Changes to an antibody Fv against a Bacillaceae acylphosphatase

The target was an acylphosphatase from Bacillaceae, a small enzyme that hydrolyzes acyl phosphates.

Target sequence: MKRVHVIVEGRVQGVGFRYFVQHEALKRQLTGWVKNNDDGTVEMEVQGNESALQLFLDTIEAGTMFAKVARMHIEPRDVRSDEKQFRIMYGSGF

Starting Fv: VH: EVQLVESGPALVKPTQTLTLTCSFSGFSLSTSRVKVSWIRQPPGKALEWLALINLKSSSGYITYSSSLKTRLTISKDTSKSQVVLTMTNMDPVDTATYYCARTQALNSYFDYAIDLWGRGTLVTVSS VL: QPVLTQPPSASGTPGQRVTISCSGSSSNIGGDYVSWYQQVPGTAPKLLIYGNDNRPSGVPDRFSGSKSATSASLAISGLQSEDEADYYCAALDNSRNYAIVFGGGTKLTVL

Predicted complex (target, then binder):
């Protein structure tokens, strides 16, 4: 069980990216949250099985037809014992 | 060519503040997982990790050794390709070779290692 | 006090196989990856093994790493005189805010 903090730079706001992140996280039984930052980045924390996290992070870095990831900043975080959801957080549009 | 070079004073008096500069070049910064660590080694003794900083993170992610965190400050100036370590209240037990080193995840997002070391700089703390 | 425990010394003769152990805990080796460093006296360390068992380019295949539970091992087969060095294991430690922790080092003597 691992947890990461991620900041994503690129064309990642206003292109459905947070919903893409949430979908891919739920598909892999990952928990956490994602939000848009005022500086145009997307910020998230994601927790789950290390292999599932690896595949998730690979998928997010590849982006979509409309969302283009330039860089991902990934840092470890302590695992939370009571997290059961993957939420889109305050300040997110749509 | 990828390099890290430490610079700073060879001699510091007890209670003074040590400032070390790491000058780096030739790094691929295409990923944001590249970090710089400071590690020290007292003469004839083991390696001790001190601090690290993410080079490309706008958040400035920083981690310190828990035992030394009140004495350490790490910062970066990517326009000058430099990382700076400051250590306050130096004591003779802080005499060591100080290394800056590249830290990154090599095979996955999780397998961090120190894959490039500077040559080190000896700092002696004595009256 | 180093967080990871290594024997302070090891020895072998040319051609032999030598192993160096590294003992940790569930907060470091048990949950994270092990790396090994070779330090020839008077020089900076260099990366020898990462990700428990991977060799970077330029490291001979006679060096190998393994991990089991909370312990790791570096093996050197076909021991050569230039292998005389200090060897350090390292890992991230989640109980220390993901600091890097080192072993105390093992001085390998080639007889």

The site spanned a helix (E50, L53, Q54, L57, D58, E61), an adjacent strand (A70 to P76), the loop after it (R77, D78) and the N-terminal strand (K2 to E9). Binder residues carry H: for the heavy chain or L: for the light chain, numbered sequentially along each, and unprefixed residues belong to the target. All structures and binding effects described here were computed, and none was measured.

Step 1. The change H:N54I/H:S58D/L:Y33S was made in the starting design. In CDR-H2, H:N54 had grazed H73 and E75, and H:S58 had grazed H73, while L:Y33 in CDR-L1 had packed against E50 and hydrogen-bonded to it. The variant was predicted to destabilize the complex strongly and was dropped. It had no reliable pose. Serine probably could not reach E50 as tyrosine had, but any of the three substitutions could have been responsible.

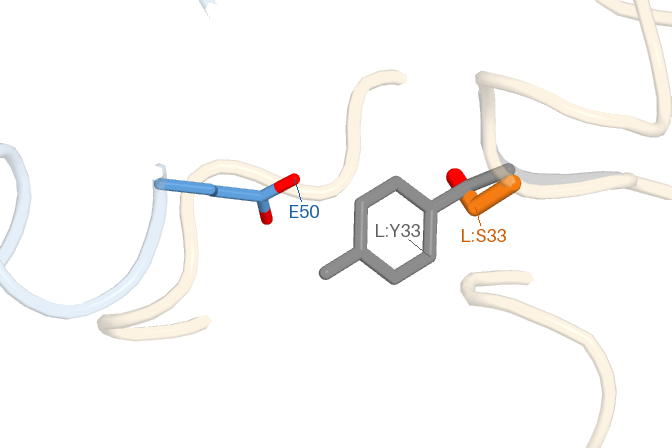
L:Y33S near E50, overlaid on the earlier pose, with the old side chain gray, the new one orange and target residues blue. Here and below, any dashes link polar atoms that lie close in one sampled model; the discussion ignores those that don't recur across predictions.

Step 2. H:T31N altered a CDR-H1 residue that had no persistent contact with the target. This was predicted to stabilize the complex, and it became the best design so far. The asparagine made no lasting contact either, but H:R33 gained a salt bridge with E61 and H:F110 gained packing on K2. The benefit may have come indirectly, through the shape of the loop.

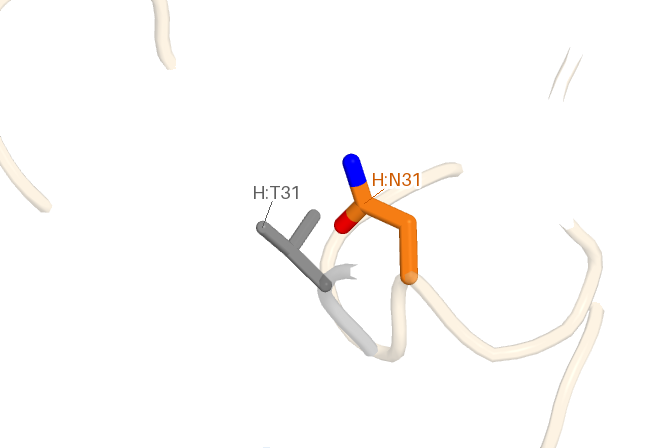
H:T31N, with no target residue near enough to be drawn.

Step 3. H:S32G/H:K56M/L:N94D came next. H:S32 in CDR-H1 had hydrogen-bonded to the M72 backbone, both it and H:K56 in CDR-H2 had rested on H73, and L:N94 in CDR-L3 had made no steady contact. A large destabilization was predicted, so the step 2 design stayed. The variant could not be placed with confidence, and this step alone could not show which substitution was at fault.

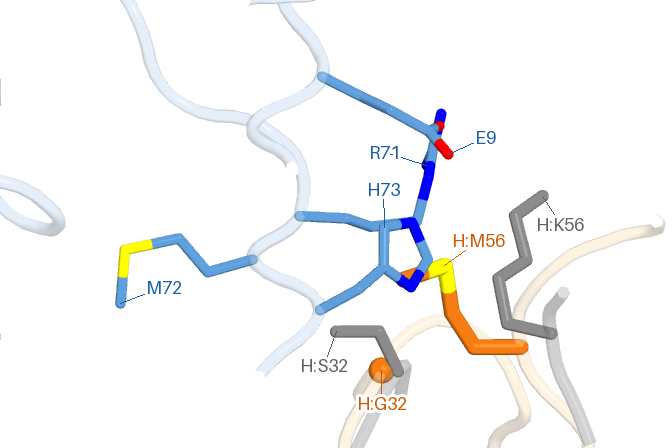
H:S32G and H:K56M with E9, R71, M72 and H73, overlaid on the earlier pose.

Step 4. L:R96L replaced a CDR-L3 arginine that had no regular partner on the target. The change was predicted to destabilize the complex greatly and was discarded. Leucine also made no steady contact, and H:K56 lost its packing on H73. These contacts did little to explain so large an effect.

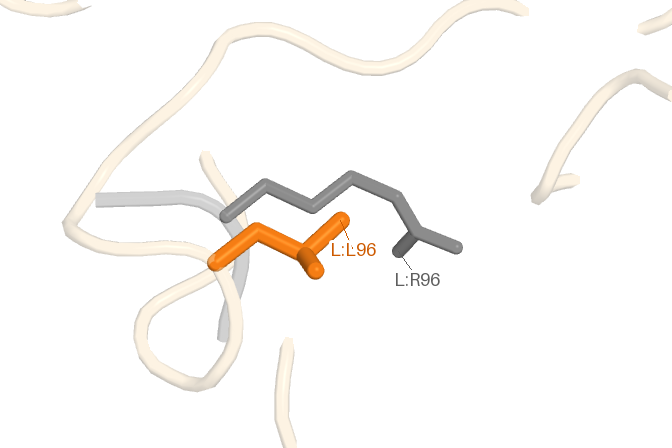
L:R96L, with no target residue within drawing range.

Step 5. H:R33L removed the CDR-H1 arginine that had formed a salt bridge with E61. The prediction was a strongly destabilized complex, and the arginine was retained. No dependable pose emerged. Leucine is shorter and uncharged, so the loss of the pairing with the acidic helix was a likely cause.

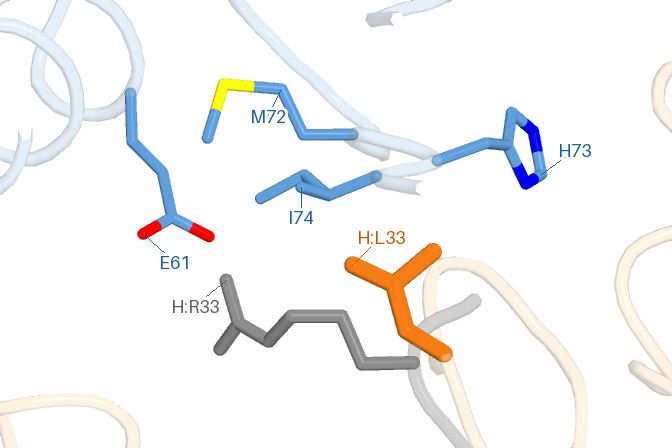
H:R33L with E61, M72, H73 and I74, overlaid on the earlier pose.

Step 6. H:Y112R changed a CDR-H3 tyrosine that had only brushed I74. It was predicted to destabilize the complex severely and was not kept. The arginine did form a salt bridge with E75, so a new charge pair was not enough. The aromatic ring may have supported the loop in a way its target contacts did not reveal.

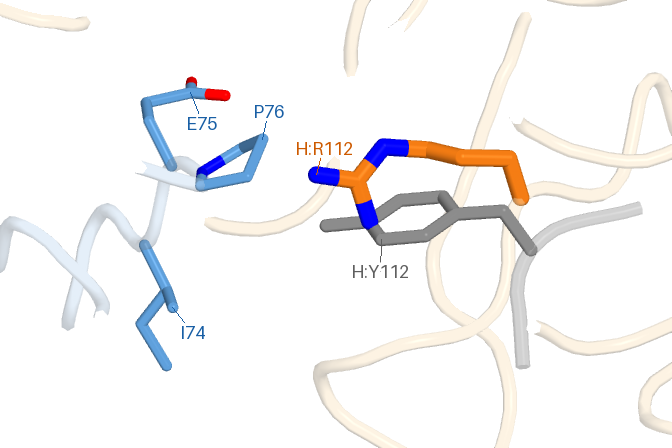
H:Y112R beside I74, E75 and P76.

Step 7. H:R33Q/H:F110A/L:Y98M altered three loops. H:R33 had paired with E61, and H:F110 in CDR-H3 had packed on K2, V4, E50, L53 and Q54. L:Y98 in CDR-L3 had lain on P76 and R77, hydrogen-bonding to D78 and the R77 backbone. Together the substitutions were predicted to destabilize the complex heavily, and they were rejected. No trustworthy pose was found. Removing a charge and two aromatic rings probably cost too much, though their shares could not be separated.

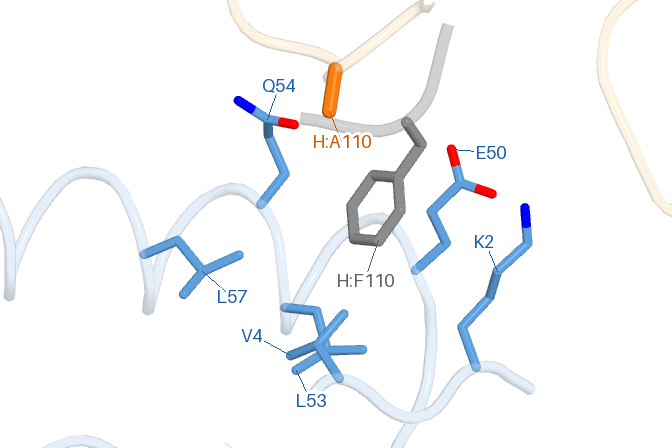
H:F110A with K2, V4, E50, L53, Q54 and L57, overlaid on the earlier pose.

Step 8. In H:S32R/H:K56S/L:Y98R, the old heavy-chain residues had both packed on H73, with H:S32 also bonded to the M72 backbone, and L:Y98 had held P76 to D78. The combination was predicted to destabilize the complex, leaving the step 2 design in place. H:S56 packed on H73 and hydrogen-bonded to it. L:R98 still lay on P76 and R77 and formed a salt bridge with D78, but lacked the bond to the R77 backbone. H:R32 packed on R71 and H73, bringing like charges together at R71. That repulsion and the lost backbone bonds may have outweighed the gains.

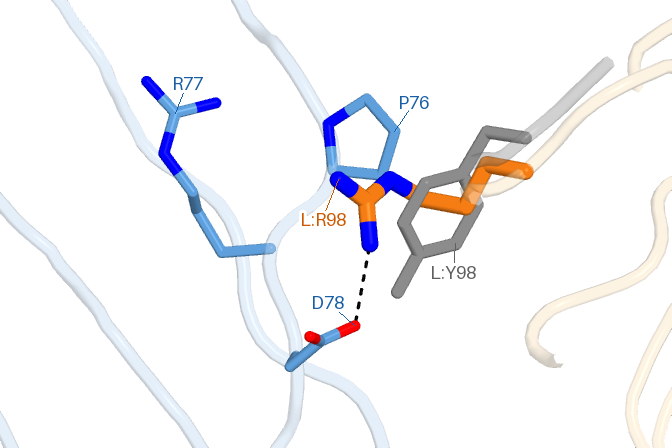
L:Y98R beside P76, R77 and D78.

Step 9. H:S32G/H:K35R/L:G31H involved CDR-H1 and CDR-L1. H:S32 had contacted M72 and H73, H:K35 had formed a salt bridge with E75, and the L:G31 backbone had hydrogen-bonded to K2. The set was predicted to stabilize the complex and was carried forward. H:G32 bonded to H73 through its backbone, H:R35 kept the salt bridge, and L:H31 added packing on K2 to the existing bond. H:R33 also gained a bond to the M72 backbone and packing on I74. Glycine may have let the loop settle against the strand, although no single substitution could be credited.

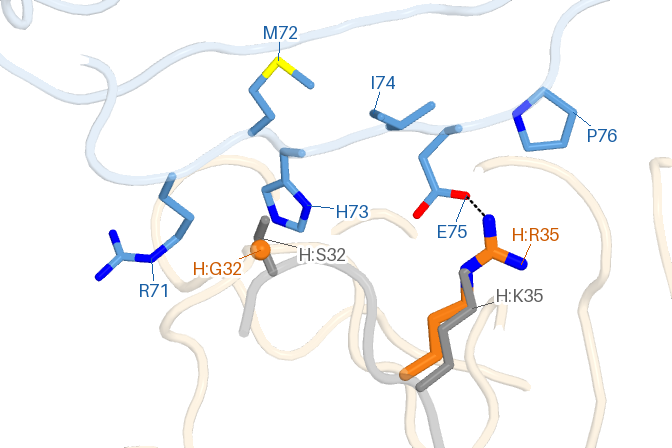
H:S32G and H:K35R along the target stretch from R71 to P76.

Step 10. L:N94D was tried alone, at an asparagine that now lightly touched D78. Predicted to destabilize the complex strongly, it was set aside. The aspartate remained at the fringe of D78, and L:H31 gained a bond to the M1 backbone. Repulsion between the aspartates was a plausible cause, and this substitution might also have accounted for the result of step 3.

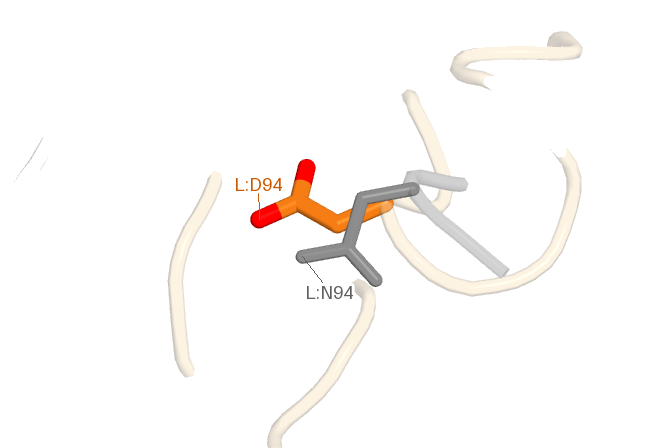
L:N94D, with no target residue close enough to be shown.

Step 11. H:K56M/L:D53S removed two charges. H:K56 had by now packed on E9, R71 and H73, with a salt bridge to E9, whereas L:D53 in CDR-L2 had no steady contact. The pair was predicted to stabilize the complex and gave the new best design so far. H:M56 packed on R71, L:S53 made no lasting contact, and H:R35 gained a bond to the I74 backbone. A neutral chain may have suited the neighborhood of R71 better than lysine, despite the lost salt bridge, but L:D53S could also have contributed.

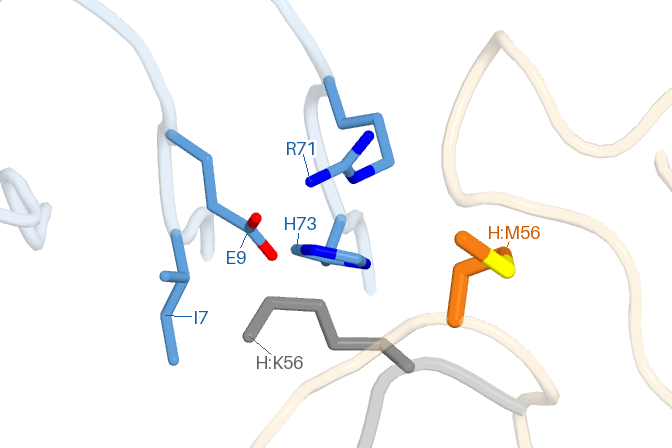
H:K56M near I7, E9, R71 and H73.

Step 12. H:N31T restored the original threonine where the asparagine had come to share a backbone-to-backbone hydrogen bond with M72. The reversal was predicted to destabilize the complex markedly, and asparagine stayed. Threonine only skimmed R71 and M72, and H:Y109 lost its packing on D58. In line with step 2, asparagine seemed to favor a loop shape that β-branched threonine adopted less easily.

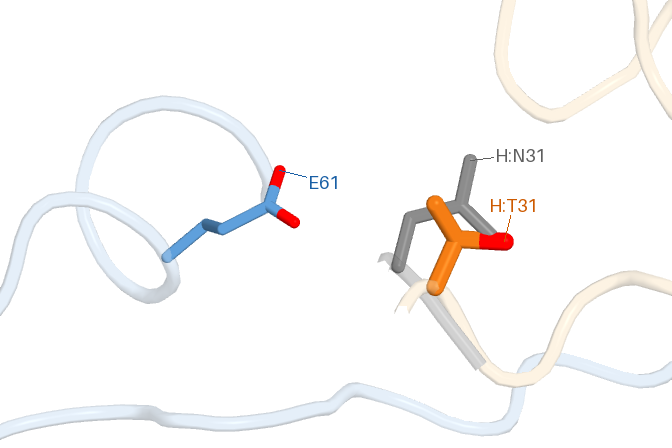
H:N31T with target residue E61.

Step 13. H:G32L/L:Y33K replaced the glycine whose backbone had bonded to H73 and the tyrosine that had packed on and bonded to E50. A large loss of stability was predicted, and neither substitution was adopted. The pose was too uncertain to give contacts. Leucine may have crowded the strand, or lysine, despite its complementary charge, may have been a poor substitute for the ring at E50.

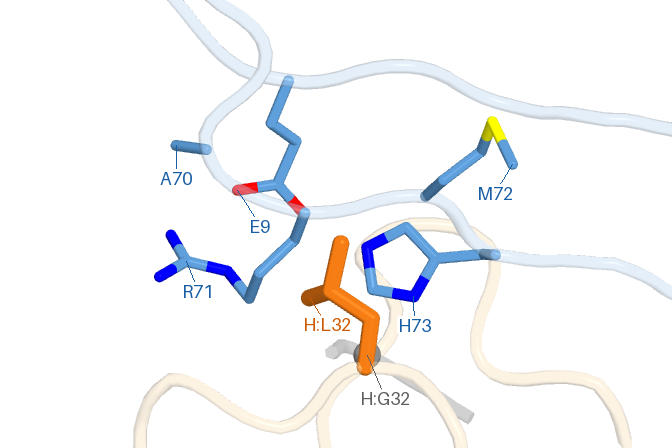
H:G32L with E9 and A70 to H73, overlaid on the earlier pose.

Step 14. L:Y98L exchanged the tyrosine that had packed on P76 and R77 and hydrogen-bonded to the D78 side chain and the backbones of R77 and D78. This was predicted to destabilize the complex sharply, so tyrosine remained. Leucine kept the packing but none of the bonds. H:N31 and H:R33 lost their bonds to M72, and H:Y109 its packing on D58. New contacts from H:N54 to E75, H:Y112 to P76 and L:H31 to M1 did not compensate. The position appeared to need tyrosine's hydrogen bonding as well as its bulk.

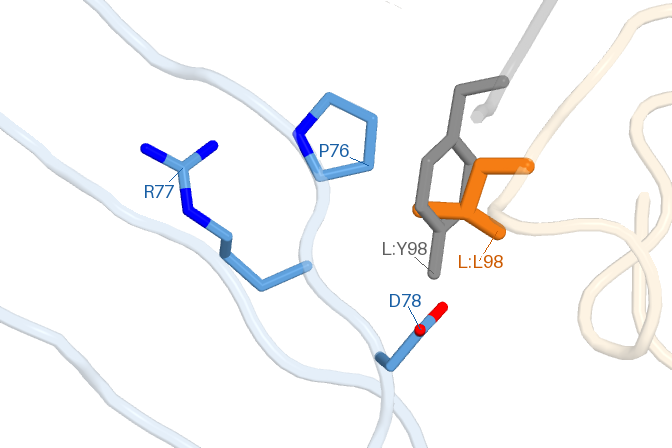
L:Y98L beside P76, R77 and D78.

Step 15. H:G32D added an acidic side chain to the residue whose backbone had bonded to H73. The complex was predicted to be greatly destabilized, and the change was dropped. Aspartate kept that bond, packed on R71, M72 and H73, and bonded to the M72 backbone, but H:N31 lost its own bond to M72. As arginine and leucine had also appeared only in unfavorable variants, a side chain of that size probably disturbed the loop's fit, whatever its charge.

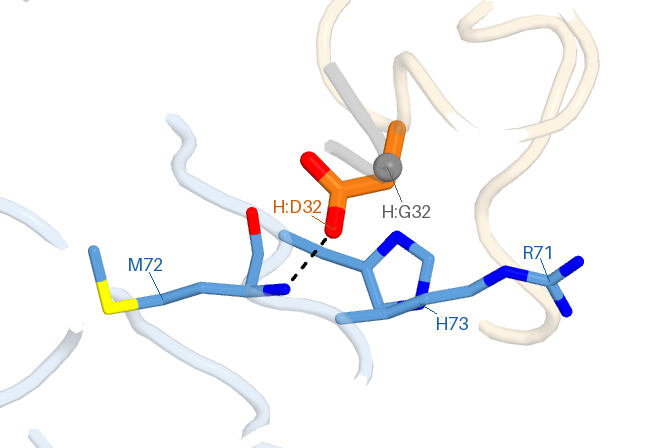
H:G32D against R71, M72 and H73.

Step 16. H:S57R/L:Y33F changed a CDR-H2 serine that had just reached H73, along with the tyrosine bonded to and packed on E50. The pair was predicted to destabilize the complex strongly, and the step 11 design stood. No credible pose was obtained. Phenylalanine lacked the hydroxyl for E50, and arginine could have been crowded or repelled near R71, so either might have been the cause.

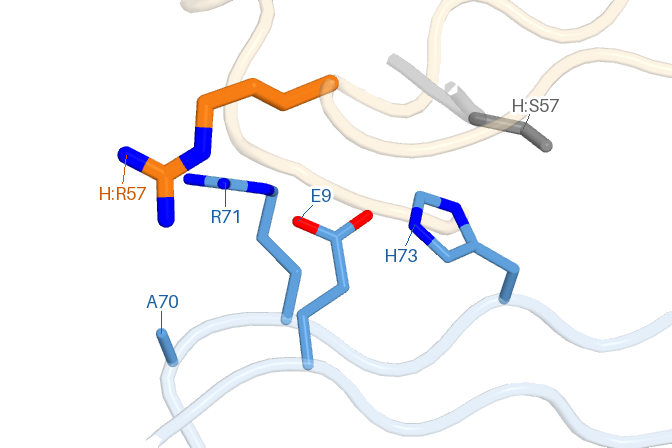
H:S57R with E9, A70, R71 and H73, overlaid on the earlier pose.

Step 17. H:R35N shortened the residue that had formed a salt bridge with E75 and a hydrogen bond to the I74 backbone. It was predicted to stabilize the complex and was kept. Asparagine made no steady contact, H:N54 lost a bond to E75, and H:F110 lost its packing on V4. However, H:Y61 in CDR-H2 now packed on target H5 and hydrogen-bonded to its side chain and backbone. Removing the long side chain may have allowed this tyrosine a better fit.

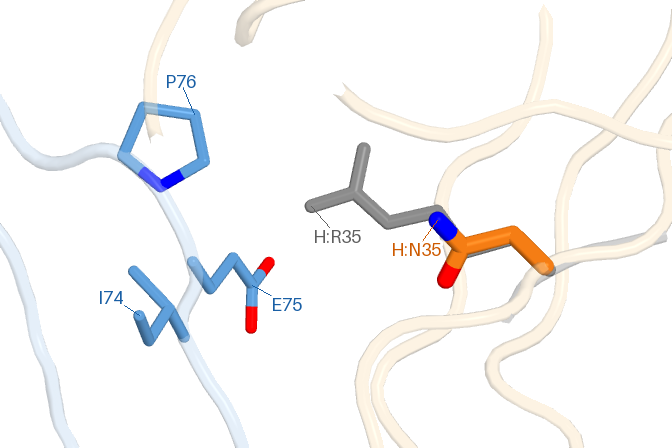
H:R35N near I74, E75 and P76.

The step 17 design was the best overall, with a confidently modelled interface and a complex predicted to be far more stable than at the start. It carried H:T31N/H:S32G/H:K35N/H:K56M/L:G31H/L:D53S.

Final Fv: VH: EVQLVESGPALVKPTQTLTLTCSFSGFSLSNGRVNVSWIRQPPGKALEWLALINLMSSSGYITYSSSLKTRLTISKDTSKSQVVLTMTNMDPVDTATYYCARTQALNSYFDYAIDLWGRGTLVTVSS VL: QPVLTQPPSASGTPGQRVTISCSGSSSNIGHDYVSWYQQVPGTAPKLLIYGNSNRPSGVPDRFSGSKSATSASLAISGLQSEDEADYYCAALDNSRNYAIVFGGGTKLTVL

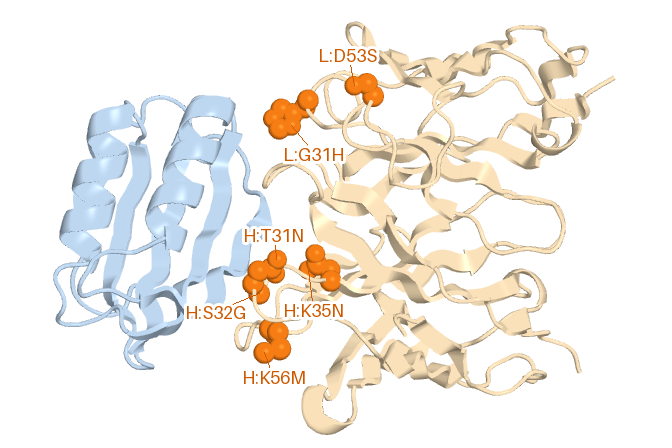
The whole final complex, with the target pale blue, the binder pale orange and side chains that differ from the start as orange spheres.

For this target, the predictions favored a CDR-H1 whose backbone lay against M72 and H73, with asparagine at H:31, glycine at H:32 and arginine at H:33 to reach E61. Aromatic residues carried much of the rest. H:Y109, which was never varied, spanned Q54, L57, D58, E61, M72 and I74, while H:F110 covered K2, E50 and L53. H:Y61, also unvaried, bridged H5 and H73 to E75. L:Y98 needed to offer both packing and hydrogen bonds at P76 to D78, and L:Y33 did the same at E50, though it was never changed alone. Methionine at H:56 against R71 and histidine at L:31 against K2 were favored only as parts of combined changes.

The predictions disfavored larger side chains at H:32, aspartate at L:94, and the replacements tried for L:R96 and H:Y112, even though those residues made little or no direct contact. Salt bridges were not a reliable guide: those to E9 and E75 proved dispensable, and the models favored a close fit along the strand over additional charge pairs.